A nanobody against the copper chaperone PCu(A)C

The surface this nanobody covers is a stretch of beta strands and adjoining loops, with a mix of charged, polar and nonpolar side chains. It belongs to the copper chaperone PCu(A)C from Aurantimonadaceae, and the sequence used may represent one domain of that protein.

Target sequence: MFGRIAPLLATTATLLAQSSIGLSAGTQEPQRSAEVVVEHADLIISSNSDDPSLEGYLVIWNGTDQSTSITDMRSSAFEEITFVQTVKTKGEARVVVQETLSIPAHSELLMRPGGVFLSIDPGKLALRVGEQVSLEILYANGTSAEVAAMIKPDGAALEDHHHGMPQTGRP

Starting nanobody: QVQLVESGGGLVQAGDSLRLSCAASGRTSRILQMGWFRQAPGKERERVASILIISGYTDYADSVKGRFTISRDNAKRTLYLQMNTLKPEDTAVYYCAAWNLNGYDYWGQGTQVTVSS

A model of the two together, with the target as the first chain:
């Protein structure tokens, strides 16, 4: 007579083994939000204590069915935040001002020095590496988001999604 | 409001190395990018290399890629150009430049680099 205990044990063990960490890590796809969300925010501060300045690098996901635009960004910690883009003209890479930043439907805005980023005038505020600052992001549809951004030293590695950059234990 | 002073130029032989420095002073808070330019006698000034000051993102002219390296020390407000494997066609006055978001450029006095064959 077949016991019912053996089928239950075999089924349970098989399911746990099939969800092993190695397979789950290689096949798991993160569920991206169906909303507009800020997934990461870093500020890089200059080493020059006399005239400090910052650059901002955000990762923003637009999970909606509509294109969106960032029309402004503000912080009580800063005098001015300007959207900029690195463009290449006649073999020269230059940084130019952008009035708005567009994010297509189901797309990510990944800010990078060679692309889009924030130029920040902190005014007179004394900021330190490791502090957090609140940023307010205004969207064209009239909504806004507030996010905490971490201040990092110049030369720090930036957040990167599925990029071919090395991620070994090197500095 | 920003002053740039180059140093490190000189006379060298082909294949030699040379390191240029550019000291920046004054109000530098809105300087986003710096670079090295050069002008040979009777020629137009051309870009050699540029760097975003905070991030360190670099861009090079094709003629110097793999031979020249731009870098900066933000704490010292100093820009560098390491020039390796120098060629006679690298002979020029080398200028340090800086620019802000308003499109206002600042220039140094230049330093002469002469590469003999």
């Amino acid at each position: 007579m077949f016991g019912r205990i053996a089928p239950l044990l075999a089924t349970t063990a098989t399911l746990l083994a099939q969800s092993s960490i190695g397979l789950s890590a290689g096949t798991q796809e993160p569920q991206r939000s169906a909303e507009v969300v800020v997934e990461h925010a870093d500020l890089i501060i200059s080493s020059n204590s006399d005239d400090p300045s910052l650059e901002g690098y955000l990762v923003i996901w637009n999970g909606t069915d509509q294109s969106t635009s960032i029309t402004d960004m503000r912080s009580s910690a800063f005098e001015e935040i300007t959207f900029v883009q690195t463009v290449k003209t006649k073999g020269e890479a230059r940084v130019v001002v952008q009035e708005t930043l567009s994010i297509p439907a189901h797309s990510e805005l990944l800010m990078r020095p060679g692309g889009v980023f924030l130029s920040i005038d902190p005014g007179k505020l004394a900021l330190r590496v490791g502090e957090q600052v609140s940023l307010e992001i205004l969207y064209a549809n009239g909504t806004s988001a507030e996010v905490a951004a971490m201040i990092k030293p110049d030369g720090a590695a930036l957040e990167d999604h599925h990029h071919g950059m090395p991620q070994t234990g090197r500095p | 409001q920003v002053q740039l002073v180059e140093s490190g130029g000189g006379l060298v032989q082909a294949g030699d190395s040379l390191r240029l420095s550019c000291a920046a002073s004054g109000r530098t808070s809105r300087i986003l990018q710096m670079g090295w330019f050069r002008q040979a006698p009777g020629k137009e000034r051309e870009r050699v290399a540029s760097i975003l000051i905070i991030s360190g993102y670099t861009d090079y002219a094709d003629s110097v890629k793999g031979r020249f390296t731009i870098s900066r020390d933000n704490a010292k407000r100093t820009l560098y150009l390491q020039m390796n494997t120098l060629k006679p066609e690298d002979t020029a006055v080398y200028y340090c430049a800086a620019w802000n978001l308003n499109g206002y450029d600042y220039w140094g006095q230049g330093t002469q680099v002469t590469v003999s064959s």

All structures and outcomes here are computed, with each effect judged by comparing predicted interfaces, and nothing is measured. Each candidate is made from the working design, the best so far, and compared with it. Substitutions are always in the binder, and residues are numbered sequentially along each chain, without an antibody numbering scheme.

1. Tighter or looser binding after Leu52Ile? Looser, the prediction says. In CDR2, Leu52 rests against the target's Pro113 and Phe117. Isoleucine keeps Phe117 but trades Pro113 for Val95. New polar contacts elsewhere, including a salt bridge from binder Arg72 to target Asp154, do not make up the difference. The two side chains are the same size, so shape probably matters here, and Leu52 stays.

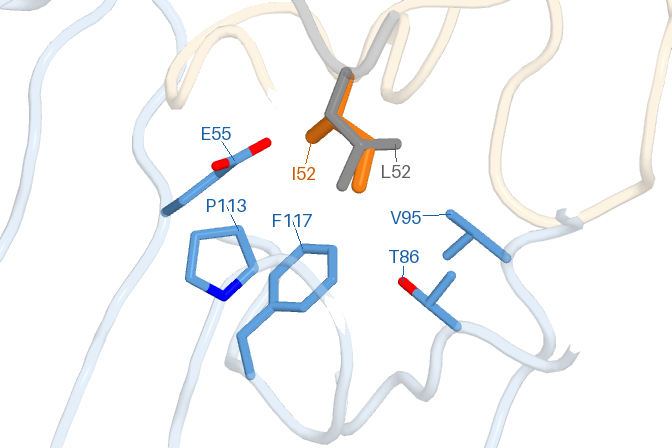
Leu52Ile near target Val95, Pro113 and Phe117, with the old side chain gray, the new one orange and target residues blue. The close-ups each come from a single predicted structure, whose polar contacts are dashed; the text goes by what most predictions agree on, which may be fewer bonds.

2. What happens to binding in the Leu52Tyr variant? It likely goes down sharply. Where leucine meets the target's Pro113 and Phe117, tyrosine brings a broad ring and a hydroxyl, and the binder no longer settles into a reliable position. Crowding of this nonpolar spot is plausible, though there are no dependable new contacts to confirm it. The substitution is dropped.

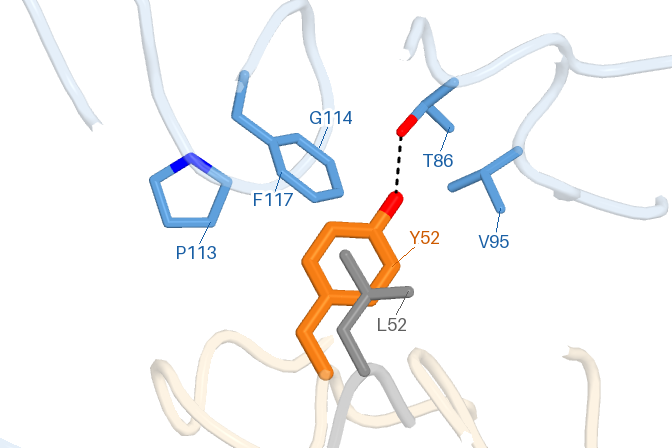
Leu52Tyr with target Val95, Pro113, Gly114 and Phe117.

3. If we swap in Leu32Val, does the binder hold onto the target any differently? Yes, it is predicted to hold on better. Leu32 in CDR1 lies against the target's polar Ser119, whereas the shorter valine meets Val95, arguably a better partner for a nonpolar side chain. Nearby, binder Ser29 gains a hydrogen bond to target Asp51. This candidate becomes the working design.

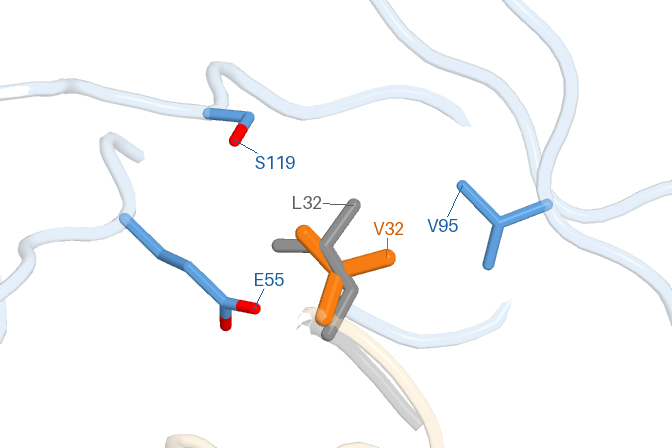
Leu32Val with target Glu55, Val95 and Ser119.

4. Does binding survive Ile54Phe intact? No, it is expected to weaken. Ile54 in CDR2 nestles among the target's Ile44, Ser46, Ser53, Leu54 and Glu55. Phenylalanine keeps only Glu55 from that group and reaches to Phe117, while binder Leu52 loses Pro113 and Phe117. The larger ring seems to take room at its neighbor's expense, and it is not kept.

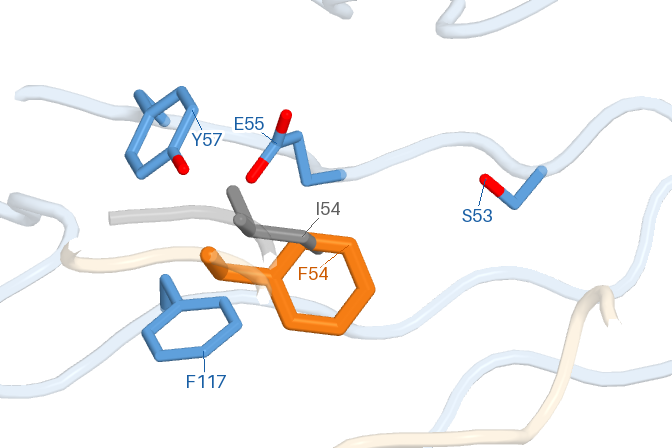
Ile54Phe with target Ser53, Glu55, Tyr57 and Phe117, the old binder overlaid on the new pose.

5. Tighter or looser binding after Arg27Glu and Leu52Met together? Much looser, by prediction. Before the change, Arg27 in CDR1 only grazes target Asp51, and Leu52 sits against target Pro113 and Phe117. Afterward, no trustworthy arrangement of the complex emerges. Glutamate could repel Asp51, and flexible methionine could fit less well than leucine, but the blame cannot be divided. Neither is carried forward.

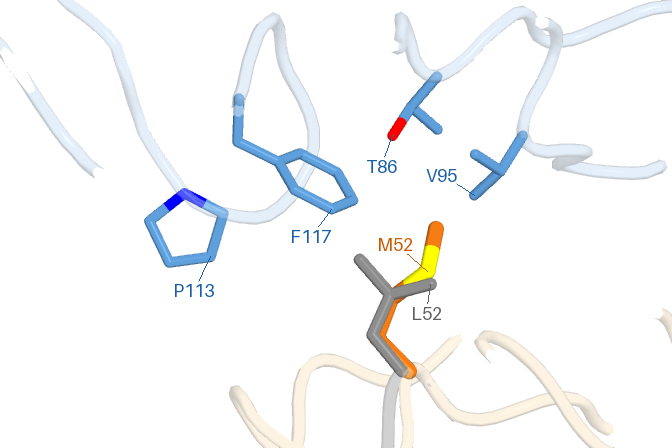
Leu52Met with target Thr86, Val95, Pro113 and Phe117.

6. What happens to binding in the Tyr104Phe variant? It likely stays put. Tyr104 in CDR3 just brushes target Arg94, and without the hydroxyl the ring makes no consistent contact. Elsewhere, binder Gln33 gains contact with target Arg94, while binder Arg30 loses a salt bridge to target Asp121. The hydroxyl appears to matter little, and the working design is unchanged.

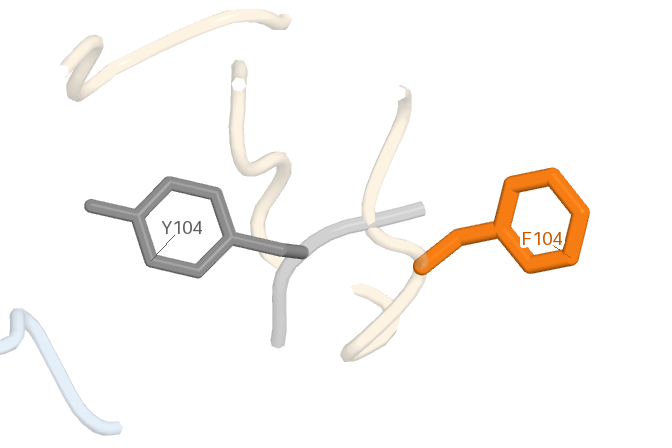
Tyr104Phe, with the old binder overlaid on the new pose and no target residue close enough to be drawn.

7. If we swap in Ser50Tyr and Tyr57Ile, does the binder hold on any differently? Not really; the predicted hold is about the same, although the binder shifts. In CDR2, Ser50 hardly reaches target Ala93, whereas Tyr50 hydrogen-bonds to its backbone. Binder position 57 leaves the target's Pro113 and Gly114 for Ala93, and binder Leu52 also moves off Pro113 toward Ala93 and Arg94. Gains and losses seem to cancel, so the pair is set aside.

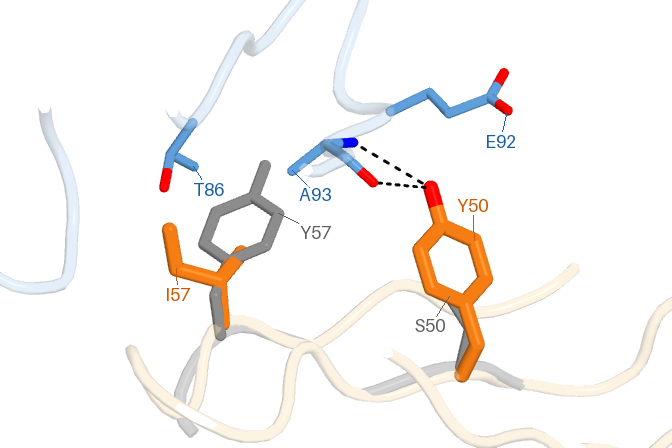
Ser50Tyr and Tyr57Ile with target Thr86, Glu92 and Ala93, the old binder overlaid on the new pose.

8. Does binding survive Val32Leu and Trp99Leu intact? No, it weakens greatly in the model. Position 32 still touches target Val95. In CDR3, however, Trp99 lies against target Arg94, and leucine only skims Arg94 and Val95. An aromatic face suits arginine's flat, charged end, so its loss may be costly, but Val32Leu also reverses an earlier gain. Val32 and Trp99 remain.

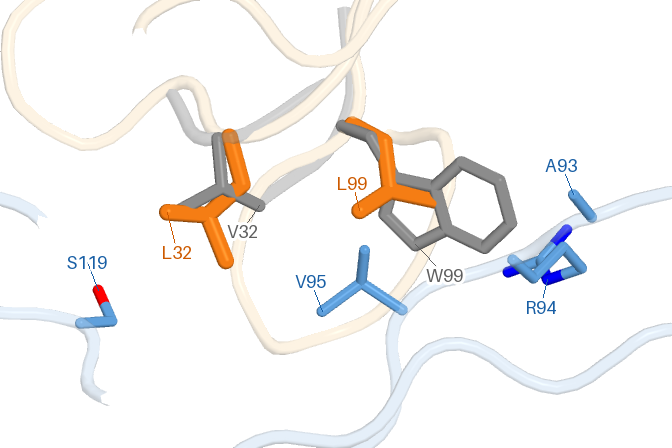
Val32Leu and Trp99Leu with target Ala93, Arg94, Val95 and Ser119.

9. Tighter or looser binding after Ser55Arg and Tyr57Asn? Looser, as computed. Ser55 in CDR2 touches target Pro113; arginine also reaches the target's Ile44, Tyr57 and Leu158 and hydrogen-bonds to the Ala156 backbone. Meanwhile, asparagine at binder position 57 scarcely reaches target Pro113 and Gly114, which the tyrosine covered, and binder Leu52 loses target Phe117. The lost packing may outweigh arginine's added reach, and both substitutions are discarded.

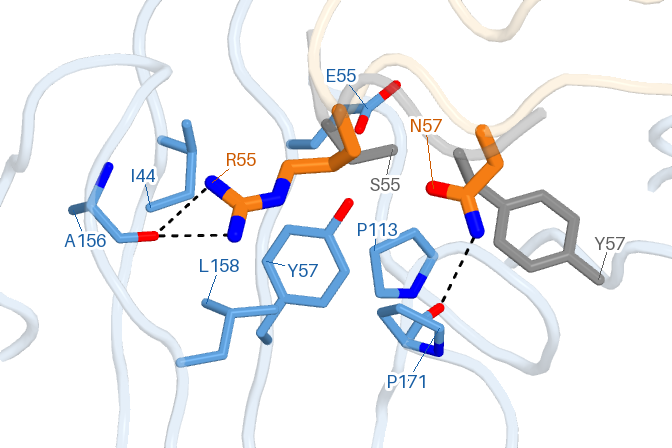
Ser55Arg and Tyr57Asn with target Ile44, Tyr57, Pro113, Ala156 and Leu158.

10. What happens to binding in the variant with Ser29Ala and Leu101Thr? It likely goes up. In CDR1, alanine gives up serine's side-chain hydrogen bond to target Asp51 but keeps the backbone one. In CDR3, threonine retains target Thr82 and lets go of Val84 and Val97. The benefit seems to come indirectly: binder Arg27 now forms a salt bridge with target Asp51, and binder Arg30 forms one with Glu79 and leans on Glu80. Neither substitution can be credited alone, and both enter the working design.

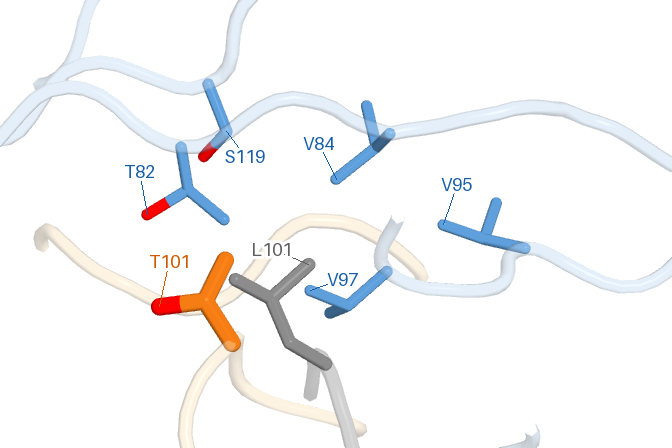
Leu101Thr with target Thr82, Val84, Val95 and Val97.

11. If we swap in Val32Leu and Gly103Arg, does the binder hold on any differently? Yes, it is predicted to lose much of its hold. Val32 sits against target Val95 and Phe117, while Gly103 in CDR3 has no lasting contact. With both replaced, the binder's placement becomes uncertain. Leucine gave a defined complex in the starting design, so arginine's bulk or the loss of glycine's flexibility may contribute. The pair is rejected.

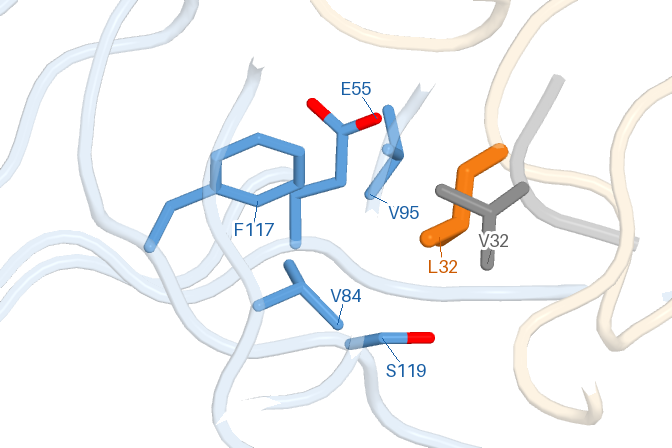
Val32Leu with target Glu55, Val95, Phe117 and Ser119.

12. Does binding survive Thr28Lys intact? No, the prediction is far weaker. Thr28 in CDR1 hydrogen-bonds through its backbone to target Asp51, which lysine hardly touches. Binder Arg27 also loses its salt bridges to target Asp51 and Asp121, and binder Arg30 its bridge to Glu79. Extra positive charge might seem suited to this acidic patch, but here it apparently unsettles the loop. Thr28 stays.

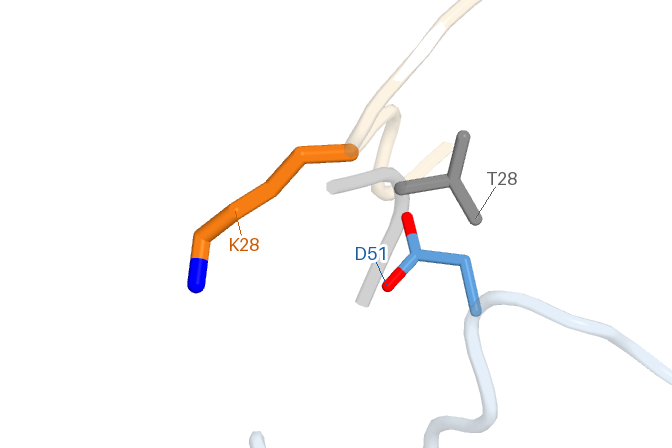
Thr28Lys beside target Asp51.

13. Tighter or looser binding after Ala29Gln? Much looser in the model. Glutamine touches target Asp51 and hydrogen-bonds to it, but alanine's backbone bond is gone. Binder Arg27 loses its salt bridge to Asp51, and binder Arg30 comes away from target Glu79 and Glu80. The longer side chain probably disturbs more valuable contacts than it adds, so Ala29 is retained.

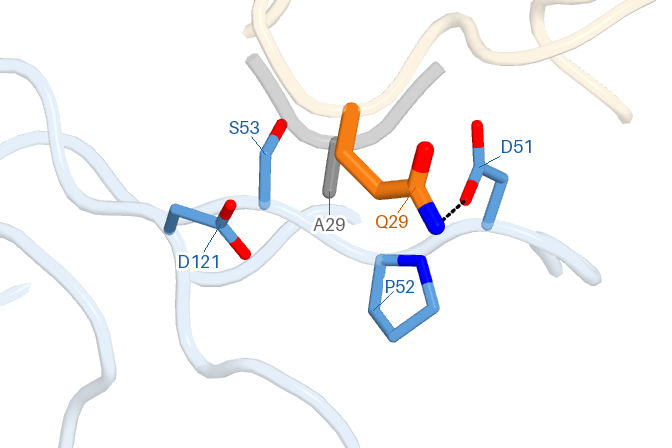
Ala29Gln with target Asp51, Pro52, Ser53 and Asp121.

14. What happens to binding in the Thr101Gly variant? It likely goes down a long way. Thr101 rests on target Thr82, while glycine leaves only a faint touch on Val97. A new hydrogen bond from binder Trp99 to the target's Val95 backbone does not compensate. Removing the side chain may leave a gap and make CDR3 more mobile. The working design keeps threonine.

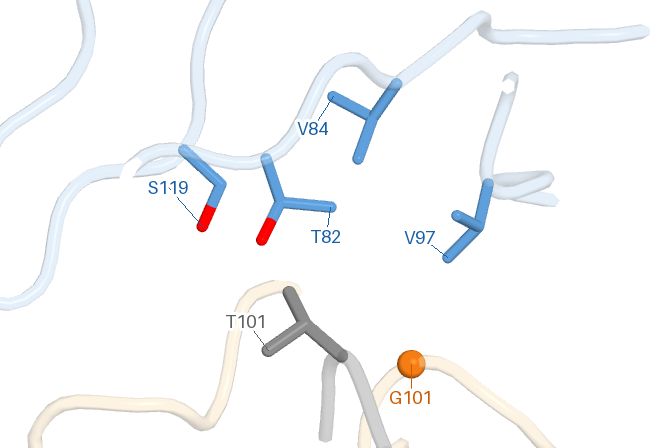
Thr101Gly with target Thr82, Val84, Val97 and Ser119.

15. If we swap in Arg27Glu alone, does the binder hold on any differently? Yes, its predicted hold is far weaker. Arg27 forms salt bridges with target Asp51 and Asp121; glutamate loses them and stays at the fringe of Asp51. The binder's framework residues Asn74 and Ala75 also lose contact with target Ser46 and Asn48. Placing a negative charge beside an acidic patch is the likely cause, and Arg27 stays.

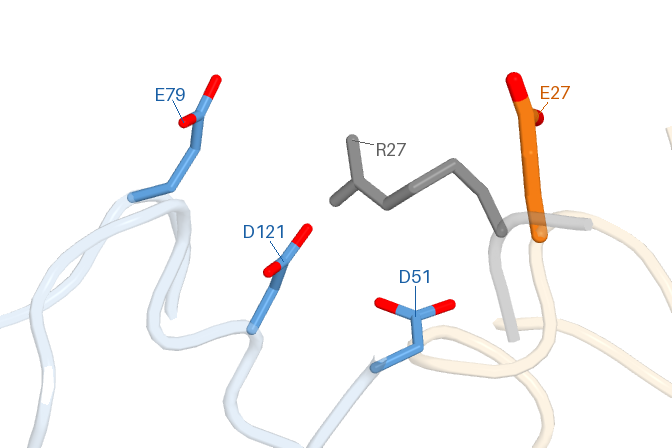
Arg27Glu with target Asp51, Glu79 and Asp121.

16. Does binding survive Ala29Ser and Asp105Tyr intact? No, it is computed to weaken greatly. Serine restores a side-chain hydrogen bond to target Asp51, and Tyr105 in CDR3 hydrogen-bonds to target Arg94, where aspartate had no stable contact. Yet binder Arg30 loses target Glu80, and binder Gln33 loses Val95. Removing a negative charge near Arg94 may also hurt, though the contacts do not fully explain so large a drop. Neither substitution is kept.

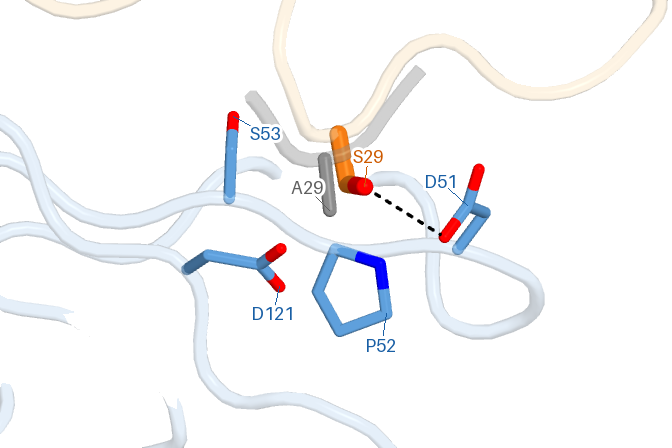
Ala29Ser with target Asp51, Pro52, Ser53 and Asp121.

17. Tighter or looser binding after Arg27Lys? Looser, the model suggests. Lysine keeps the positive charge and the salt bridges to target Asp51 and Asp121, so the contacts do not explain the result. Arginine's broader charged group may bridge neighboring carboxylates with better geometry, and it remains in the working design.

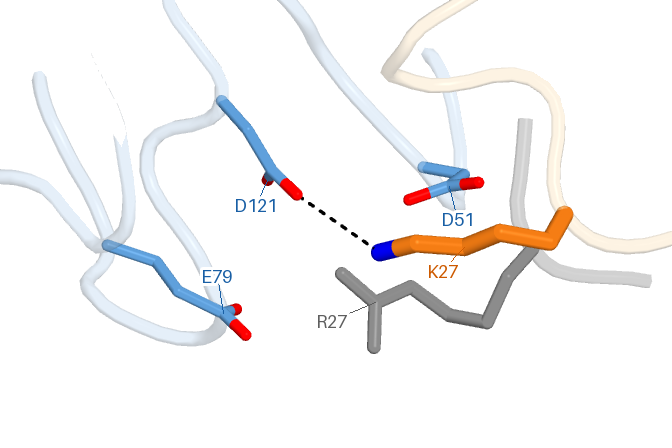
Arg27Lys with target Asp51, Glu79 and Asp121.

18. What happens to binding in the Ile54Ala variant? It likely goes up. Alanine gives up the target's Ser46, Ser53 and Leu54 but still touches Ile44 and Glu55. Its backbone now hydrogen-bonds to target Glu55 and to the Gly155 backbone, and the backbone of binder Ile53 also bonds to Glu55. A small side chain seems to let CDR2 draw closer, consistent with phenylalanine faring worse here. The substitution is carried forward.

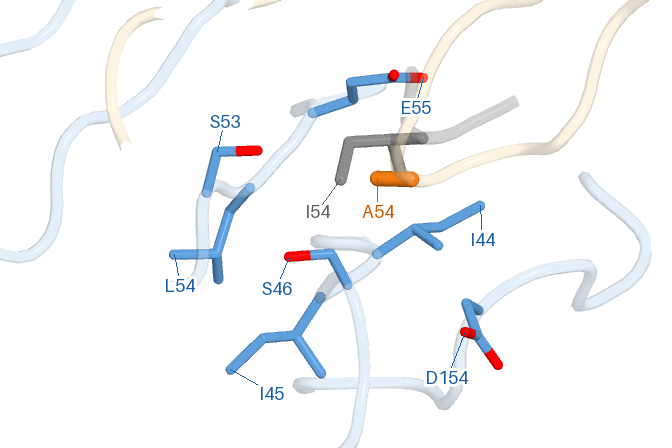
Ile54Ala with target Ile44, Ser46, Ser53, Leu54 and Glu55.

That candidate is the best overall, combining Ser29Ala, Leu32Val, Ile54Ala and Leu101Thr. Its interface is modelled with confidence, and its predicted binding is far better than that of the starting nanobody.

Final nanobody: QVQLVESGGGLVQAGDSLRLSCAASGRTARIVQMGWFRQAPGKERERVASILIASGYTDYADSVKGRFTISRDNAKRTLYLQMNTLKPEDTAVYYCAAWNTNGYDYWGQGTQVTVSS

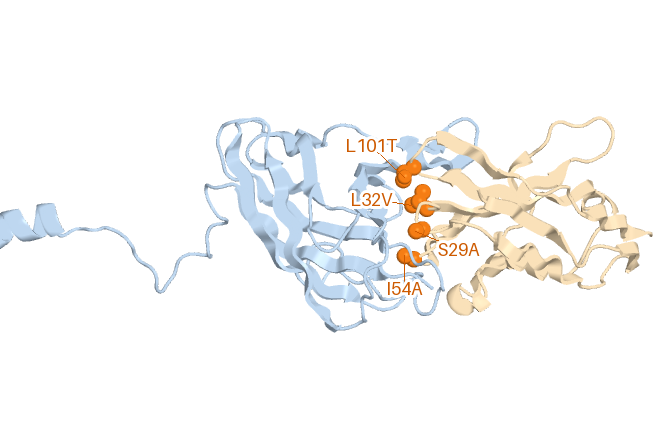
The whole final complex, with the target pale blue, the binder pale orange and the side chains that differ from the start as orange spheres.

What does this target want from a binder? At its acidic patch of Asp51, Glu79, Glu80 and Asp121, the predictions favor arginines at binder positions 27 and 30, with compact Thr28 and Ala29 between them offering backbone hydrogen bonds to Asp51. They disfavor glutamate or even lysine at 27, lysine at 28 and glutamine at 29.

Around the target's Val95, Pro113 and Phe117, they favor nonpolar side chains of a particular shape: valine at binder position 32 and leucine at 52, where isoleucine and tyrosine both do worse. Binder position 54 does best with alanine, whose backbone can reach target Glu55 and Gly155, and position 101 needs some side chain, such as threonine, against target Thr82. Binder Trp99 on target Arg94 and binder Tyr57 on target Pro113 look worth keeping, although they were only changed alongside other residues. Overall, the predictions favor small side chains that let the loops sit close, and warn against adding bulk or a hydrogen bond at the cost of neighboring contacts.